The target was the fungal cyclin-dependent kinases regulatory subunit.

Target sequence: MFSNHPFQGRKLSDQERARVLEFQESIHYSPRYSDDTHEYRHVMLPKAMLKVIPSDYFNSETGTLRILTEDEWRGLGVTQSLGWEHYECHAPEPHILLFKRPLNFEAELRAAQQQQYGR

Starting minibinder: GEEEFLEKVREAAKKFGLAYKAGDRKLIEEYREELLKAIEALIKNLKDESFRFEFKHQMKIYGVVSKEEFDKSSIENREAFKEFLKKLIEKVRQ

Computed backbone of the complex, before any changes:
Amino acid sequence: MFSNHPFQGRKLSDQERARVLEFQESIHYSPRYSDDTHEYRHVMLPKAMLKVIPSDYFNSETGTLRILTEDEWRGLGVTQSLGWEHYECHAPEPHILLFKRPLNFEAELRAAQQQQYGR
Amino acid sequence: GEEEFLEKVREAAKKFGLAYKAGDRKLIEEYREELLKAIEALIKNLKDESFRFEFKHQMKIYGVVSKEEFDKSSIENREAFKEFLKKLIEKVRQ
């Protein structure tokens, strides 16, 4: 982590964060699956967790979670590697977060890290 | 189990979607037929509700269903999933 990384989005209060993190161990992470350009996964929040997430994390018209920034979904306790983008909301199953990442992301990150640090 | 039938539909759907995106009319018809047969087999062998959201999401990713169709579909139970599959057949036949 680098300095000068201000929180992007709406940060949870200490009380809000404490409530949501009670569910962290119950978050379900799917395997990855891909097409020809991206890999995807979904993350399932416990349905009871939705009751303690602040209302401004939701799209009031659909009742689903809105698109969250990386800082925001990490603040909810979602733990996954770099590069994942919360890219789509899904009304029928509002507790499911849909993520995508470029297919070659890990290879390019590793190459960049090796170049940055040398050997 | 149900997993082998799901996998056959996913594989056929991916090939169908790529052929459709490429505009390859011969491959579209070949993979349409393969996909229809795979969906029919899955319907006949439905069992427990496992792995269904990933499957629904993959149908959208591969372009077999639109975002609108994806957003309107439910997989809450066996009957909802069966209805999704029946609609998938109708879409694939077009």

Every structure and every effect on binding described here was computed, not measured.

The first mutant carried F53→Q and H57→W in binder helix 3. F53 had rested against target H42, H90, E93, I96 and L98, while H57 hydrogen-bonded to target Y33 and Y87 and touched Y40 and L98. The pair was predicted to be strongly deleterious. No reliable complex emerged, perhaps because glutamine offered too little nonpolar surface or tryptophan was too bulky.

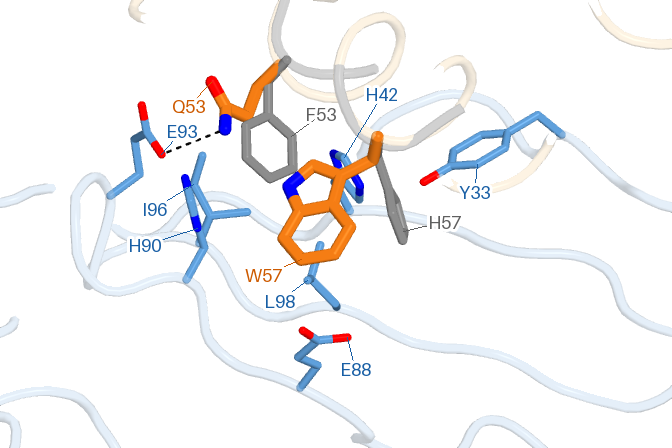
H57→W and F53→Q near target Y33, H42, H90 and L98, with old side chains gray, new ones orange and target residues blue. In every panel, a dashed line is a polar contact in that particular model; the discussion ignores those that don't recur across predictions.

K56→Q replaced a helix 3 lysine that hydrogen-bonded to target H90 and paired with E93. The prediction was neutral, and the starting design remained the reference. Glutamine made no lasting contact, but new hydrogen bonds, from binder D71 to the target A91 backbone and from the binder S73 backbone to target H90, may have compensated.

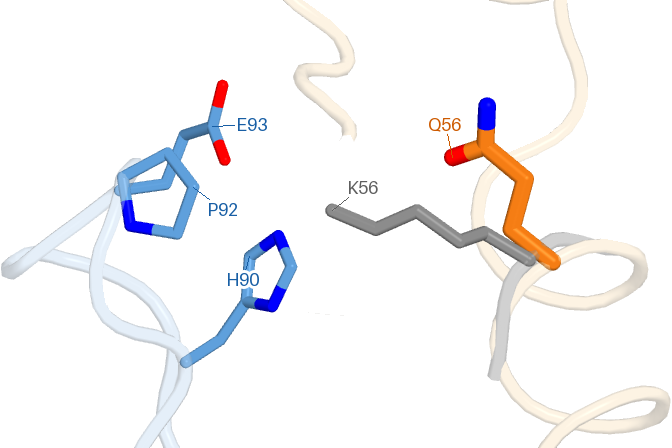
K56→Q beside target H90, P92 and E93.

F53→E and F70→Y changed the phenylalanines of helices 3 and 4 that shared target H90 and L98. This mutant was expected to be a weaker binder. It could not be placed with confidence; a charge or a hydroxyl was probably unwelcome on that partly hydrophobic surface.

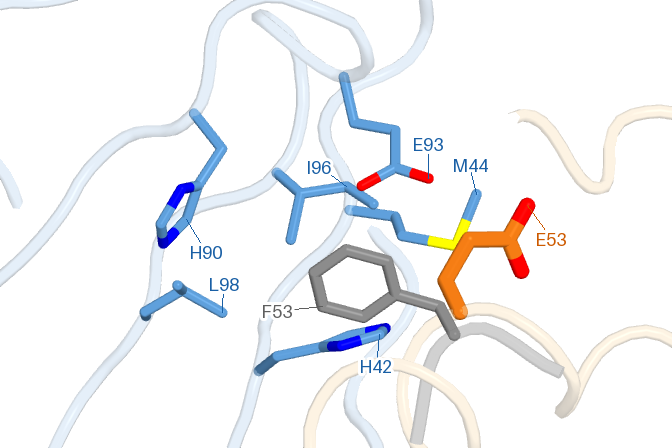
F53→E facing target H42, M44, H90, E93, I96 and L98.

K60→H and F70→H put histidines where the binder had formed a salt bridge with target E88 and covered H90 and L98. They were predicted to be deleterious, and the binding mode became uncertain. Mostly uncharged yet polar, histidine may have substituted poorly at either site.

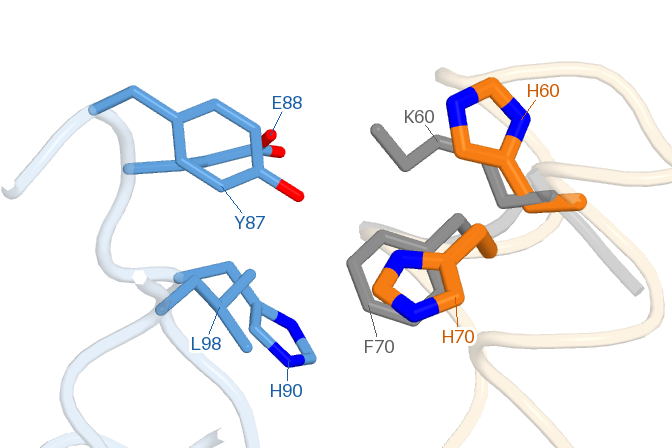
F70→H and K60→H near target Y87, E88, H90 and L98.

In helix 1, L18→Y enlarged a residue that only grazed target D36. The mutation was predicted to be neutral and was not kept. Tyrosine merely brushed target D35 and D36, apparently too lightly to matter.

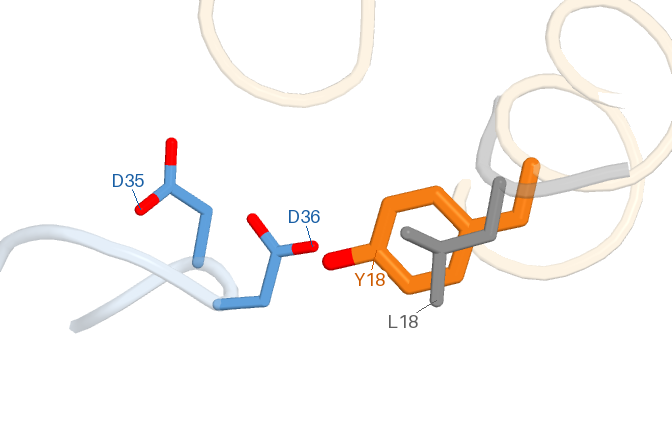
L18→Y beside target D35 and D36.

K60→R altered the partner of target E88, and I75→S a loop residue at the fringe of target E93. Together they were predicted to be beneficial, and the mutant became the reference. Arginine hardly reached E88, but serine hydrogen-bonded to E93 through backbone and side chain, plausibly suiting a carboxylate better than isoleucine. Binder E49 also met target M44 and H95, though it approached the like-charged E93. Neither mutation was tested alone.

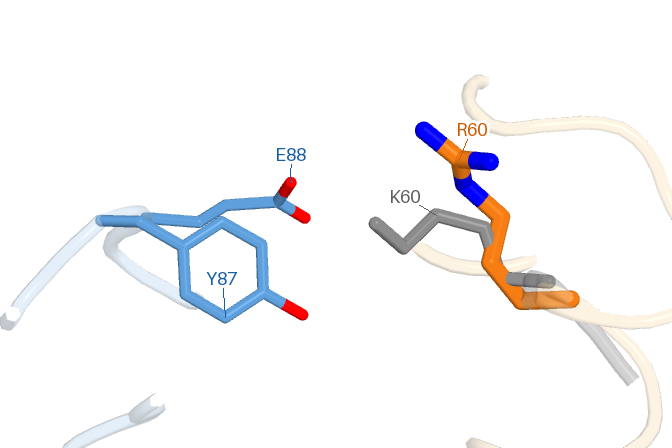
K60→R near target Y87 and E88.

Next came Y62→L, E76→S and K86→E. Y62 had touched target D35 and hydrogen-bonded to the S34 backbone, E76 had paired with target K47 and bonded through its backbone to E93, and K86 in helix 5 had no stable target partner. Expected to be a stronger binder, this mutant became the reference. L62 still touched D35, and S76 kept the backbone bond. The binder S73 backbone gained target H90, while binder E49 left E93. Less acidity near E93 may have helped, though the contributions could not be separated.

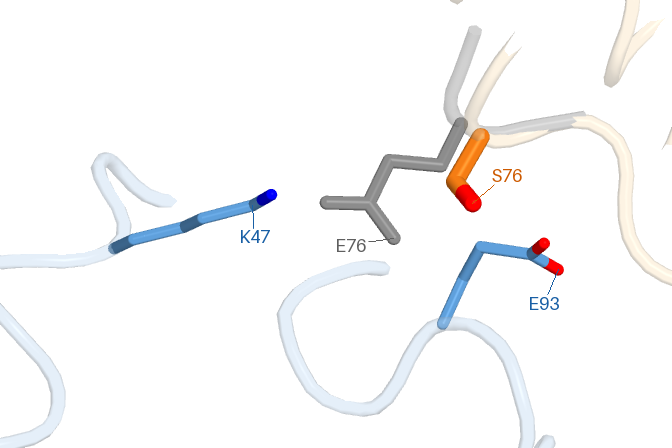
E76→S with target K47 and E93.

F53→Y added a hydroxyl to the ring lying on target H42, H90, I96 and L98, while R60→K replaced an arginine now paired with target E88. The combination was predicted to be deleterious. Lysine kept the salt bridge, whereas tyrosine traded H90 for E93, suggesting that the hydroxyl fitted poorly.

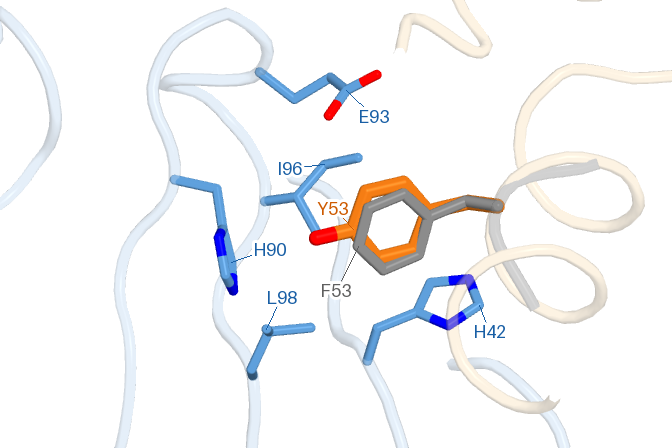
F53→Y against target H42, H90, E93, I96 and L98.

In the binder loop, S73→I and S74→H replaced serines that hydrogen-bonded to target H90 (through the S73 backbone) and E93. A weaker binder was expected. Those bonds gave way to glancing isoleucine contacts and a histidine leaning on target P92, so small polar residues seemed to suit this loop better.

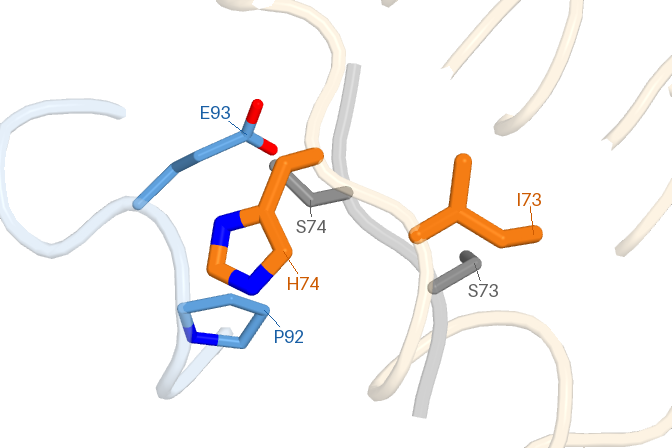
S73→I and S74→H near target P92 and E93.

Q58→V changed a helix 3 residue lying against target Y33, and S73→L the serine whose backbone bonded to target H90. This mutant was predicted to be deleterious. Valine still met Y33, but leucine lost the bond and only skimmed the target, again hinting that bulk disturbed the loop.

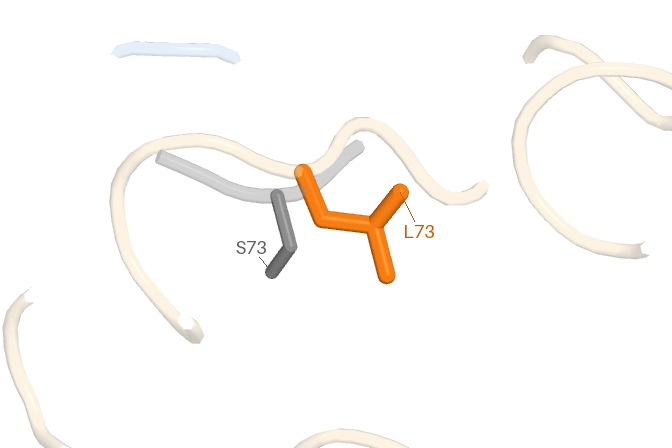
S73→L, with no target residue close enough to draw.

I61→V, L62→P and S75→Q came together. I61 had nestled among target Y33, D35 and Y40, L62 had touched D35, and the S75 backbone had bonded to target E93. The result was expected to be a much weaker binder, with no dependable docking. Proline may have disrupted helix 3, though the other mutations could have contributed.

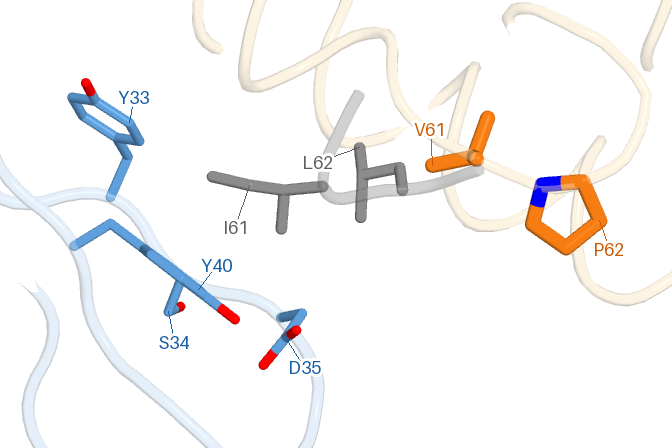
I61→V and L62→P, laid onto the earlier design's pose, near target Y33, S34, D35 and Y40.

L35→F altered a position in binder helix 2 with no persistent target contact. It was predicted to be strongly beneficial and entered the reference. Phenylalanine also stayed off the target, but helix 1 engaged differently: binder K14 exchanged its salt bridge with target D36 for a hydrogen bond to S34, while binder L18 packed against target D35 and binder K21 paired with it. The larger side chain probably acted indirectly, adjusting how the helices sat together.

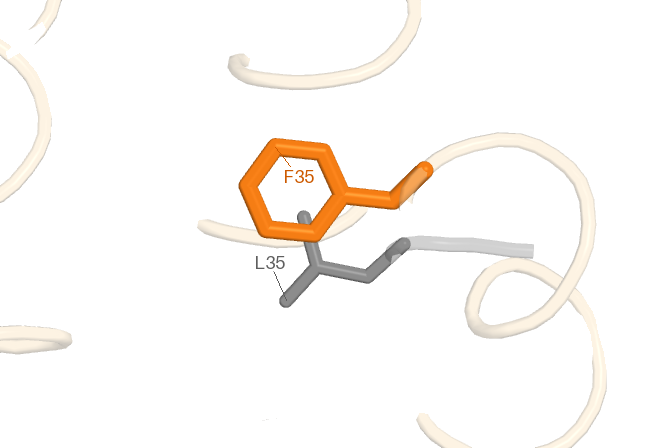
L35→F, with no target residue near enough to show.

L18→F and E54→R changed the residues resting on target D35 and Y33, respectively. The pair was predicted to be deleterious. Those contacts survived, but binder K14, H57 and I61 lost target S34, L98 and D35, respectively, as though the larger side chains had nudged the surfaces apart.

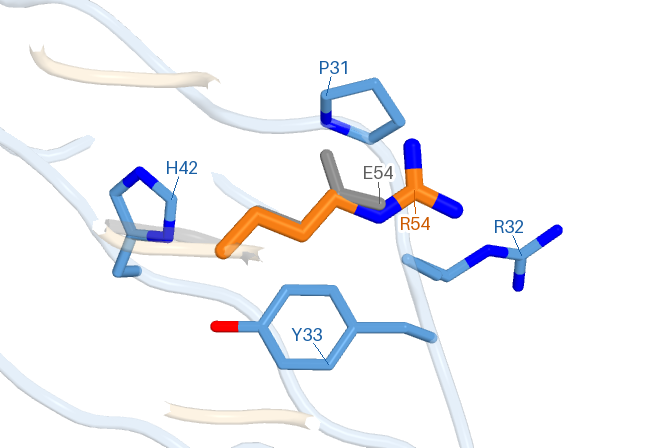
E54→R near target P31, R32, Y33 and H42.

In helix 1, R10→M replaced a residue just reaching target P31, and K21→H the lysine bridging target D35 and D36. A far weaker binder was expected. Neither new residue held the target, and binder K14 and L18 lost contacts too. Removing positive charge beside the aspartates was the likeliest cause.

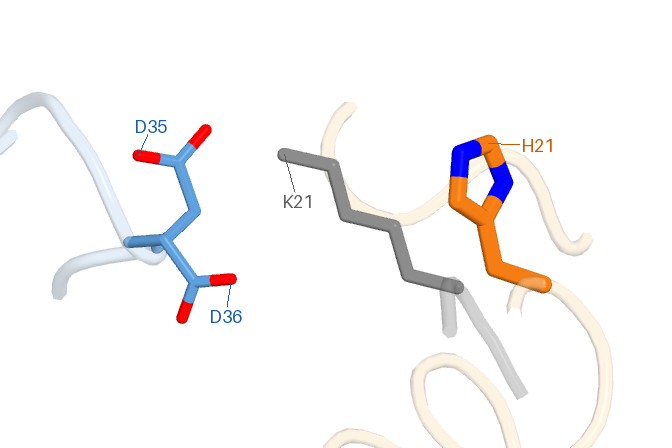
K21→H opposite target D35 and D36.

E54→T and Q58→H altered neighbors of target Y33, with Q58 also bonding to the target S34 backbone. They were predicted to be deleterious. The new residues preserved these contacts, leaving no local explanation, although the binder S50 backbone lost its bond to target H42 and binder K56 its packing against target H90.

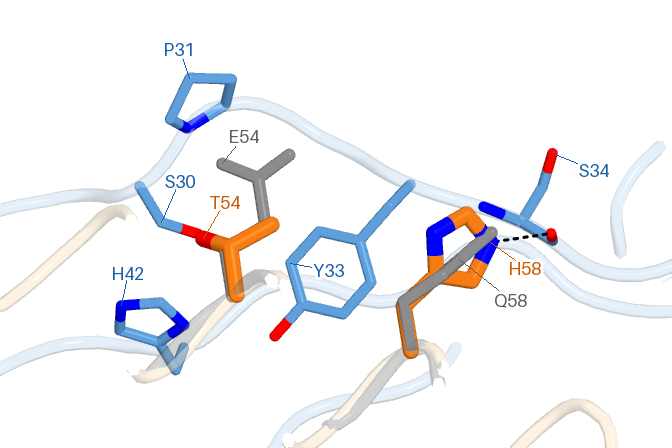
E54→T and Q58→H around target S30, P31, Y33, S34 and H42.

Q58→L changed that same glutamine, while D71→S removed a helix 4 charge close to target E88. This mutant was expected to be a much weaker binder. It docked differently, with leucine retaining target Y33 but not the S34 bond, and serine making no regular contact. Any relief of repulsion was apparently outweighed.

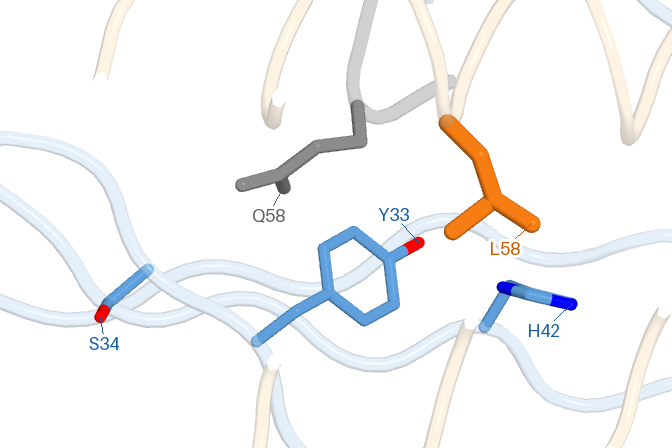
Q58→L beside target Y33, S34 and H42.

R10→Q, D71→N and S75→E involved residues that respectively grazed target P31, sat near E88 and made a backbone bond to E93. The prediction was strongly deleterious. Q10 lost touch, N71 hydrogen-bonded to target H90 and E75 kept the backbone bond, but binder K56 and K67 lost their salt bridges to target E93 and E88. A new carboxylate near E93 may have upset this charged network.

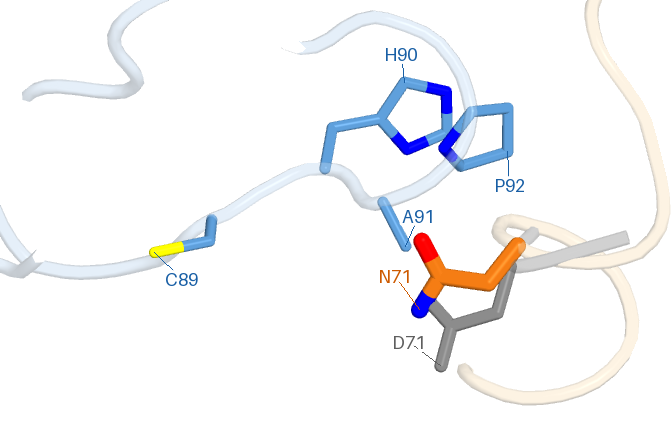
D71→N near target C89, H90, A91 and P92.

S50→N, F70→T and S74→R replaced a serine hydrogen-bonded to target H28 and H42, the ring covering target H90 and L98, and a serine bonded to target E93. They were predicted to be highly deleterious. No trustworthy arrangement was found, so crowding and lost aromatic packing both remained possible causes.

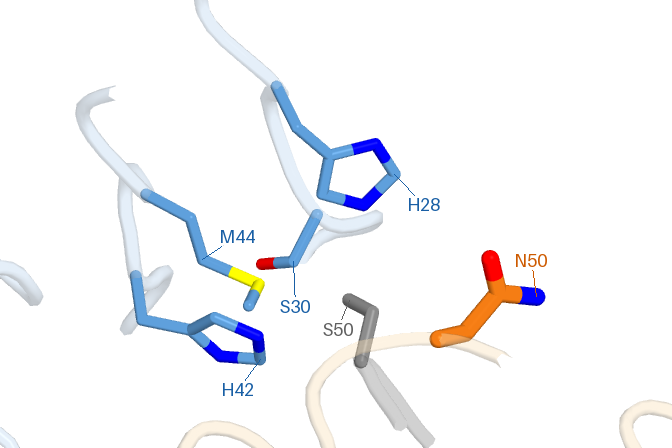
S50→N, laid onto the earlier design's pose, among target H28, S30, H42 and M44.

R60→K and L62→Y restored the starting residues opposite target E88 and D35. The reversion was predicted to be neutral, and the reference stood. Lysine kept the salt bridge and tyrosine regained the target S34 backbone, suggesting that the earlier gains owed more to the accompanying mutations.

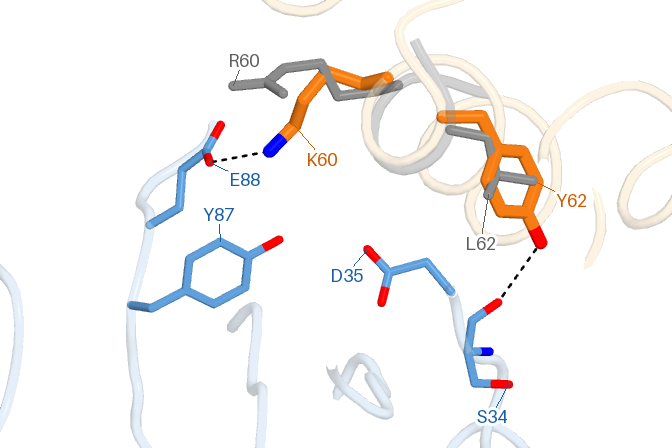
L62→Y and R60→K with target S34, D35, Y87 and E88.

The best design carried L35→F, K60→R, Y62→L, I75→S, E76→S and K86→E. Its interface was confidently modelled, and it was expected to be a much stronger binder than the start.

Final sequence: GEEEFLEKVREAAKKFGLAYKAGDRKLIEEYREEFLKAIEALIKNLKDESFRFEFKHQMRILGVVSKEEFDKSSSSNREAFKEFLEKLIEKVRQ

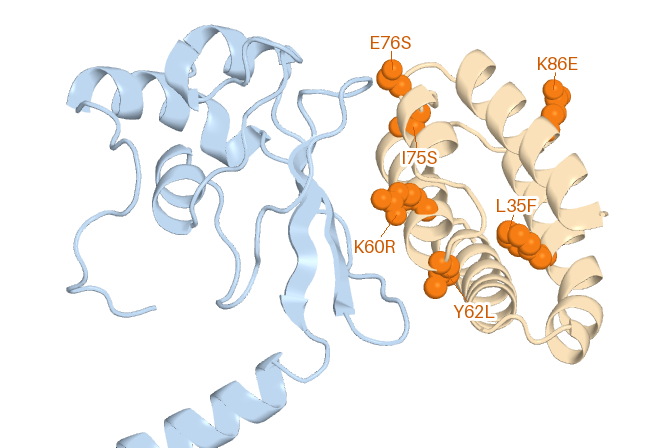
The final complex, with the target pale blue, the binder pale orange and side chains differing from the start as orange spheres.

Overall, the predictions favored phenylalanines at binder positions 53 and 70 over target H90 and L98, with a hydrogen-bonding H57 and a nonpolar I61 against target Y33 and Y40. Around these, they favored polar S50 and Q58, a positive K21 facing target D35 and D36, lysine or arginine at 60 facing target E88, and small serines at 73 to 76 near target E93. Away from the interface, phenylalanine at binder position 35 gave the only predicted gain traceable to a single mutation. The predictions disfavored mutants with more polar replacements for the central phenylalanines, bulk or added acidity in the loop, or proline in helix 3, although each of those lessons came from combined mutations.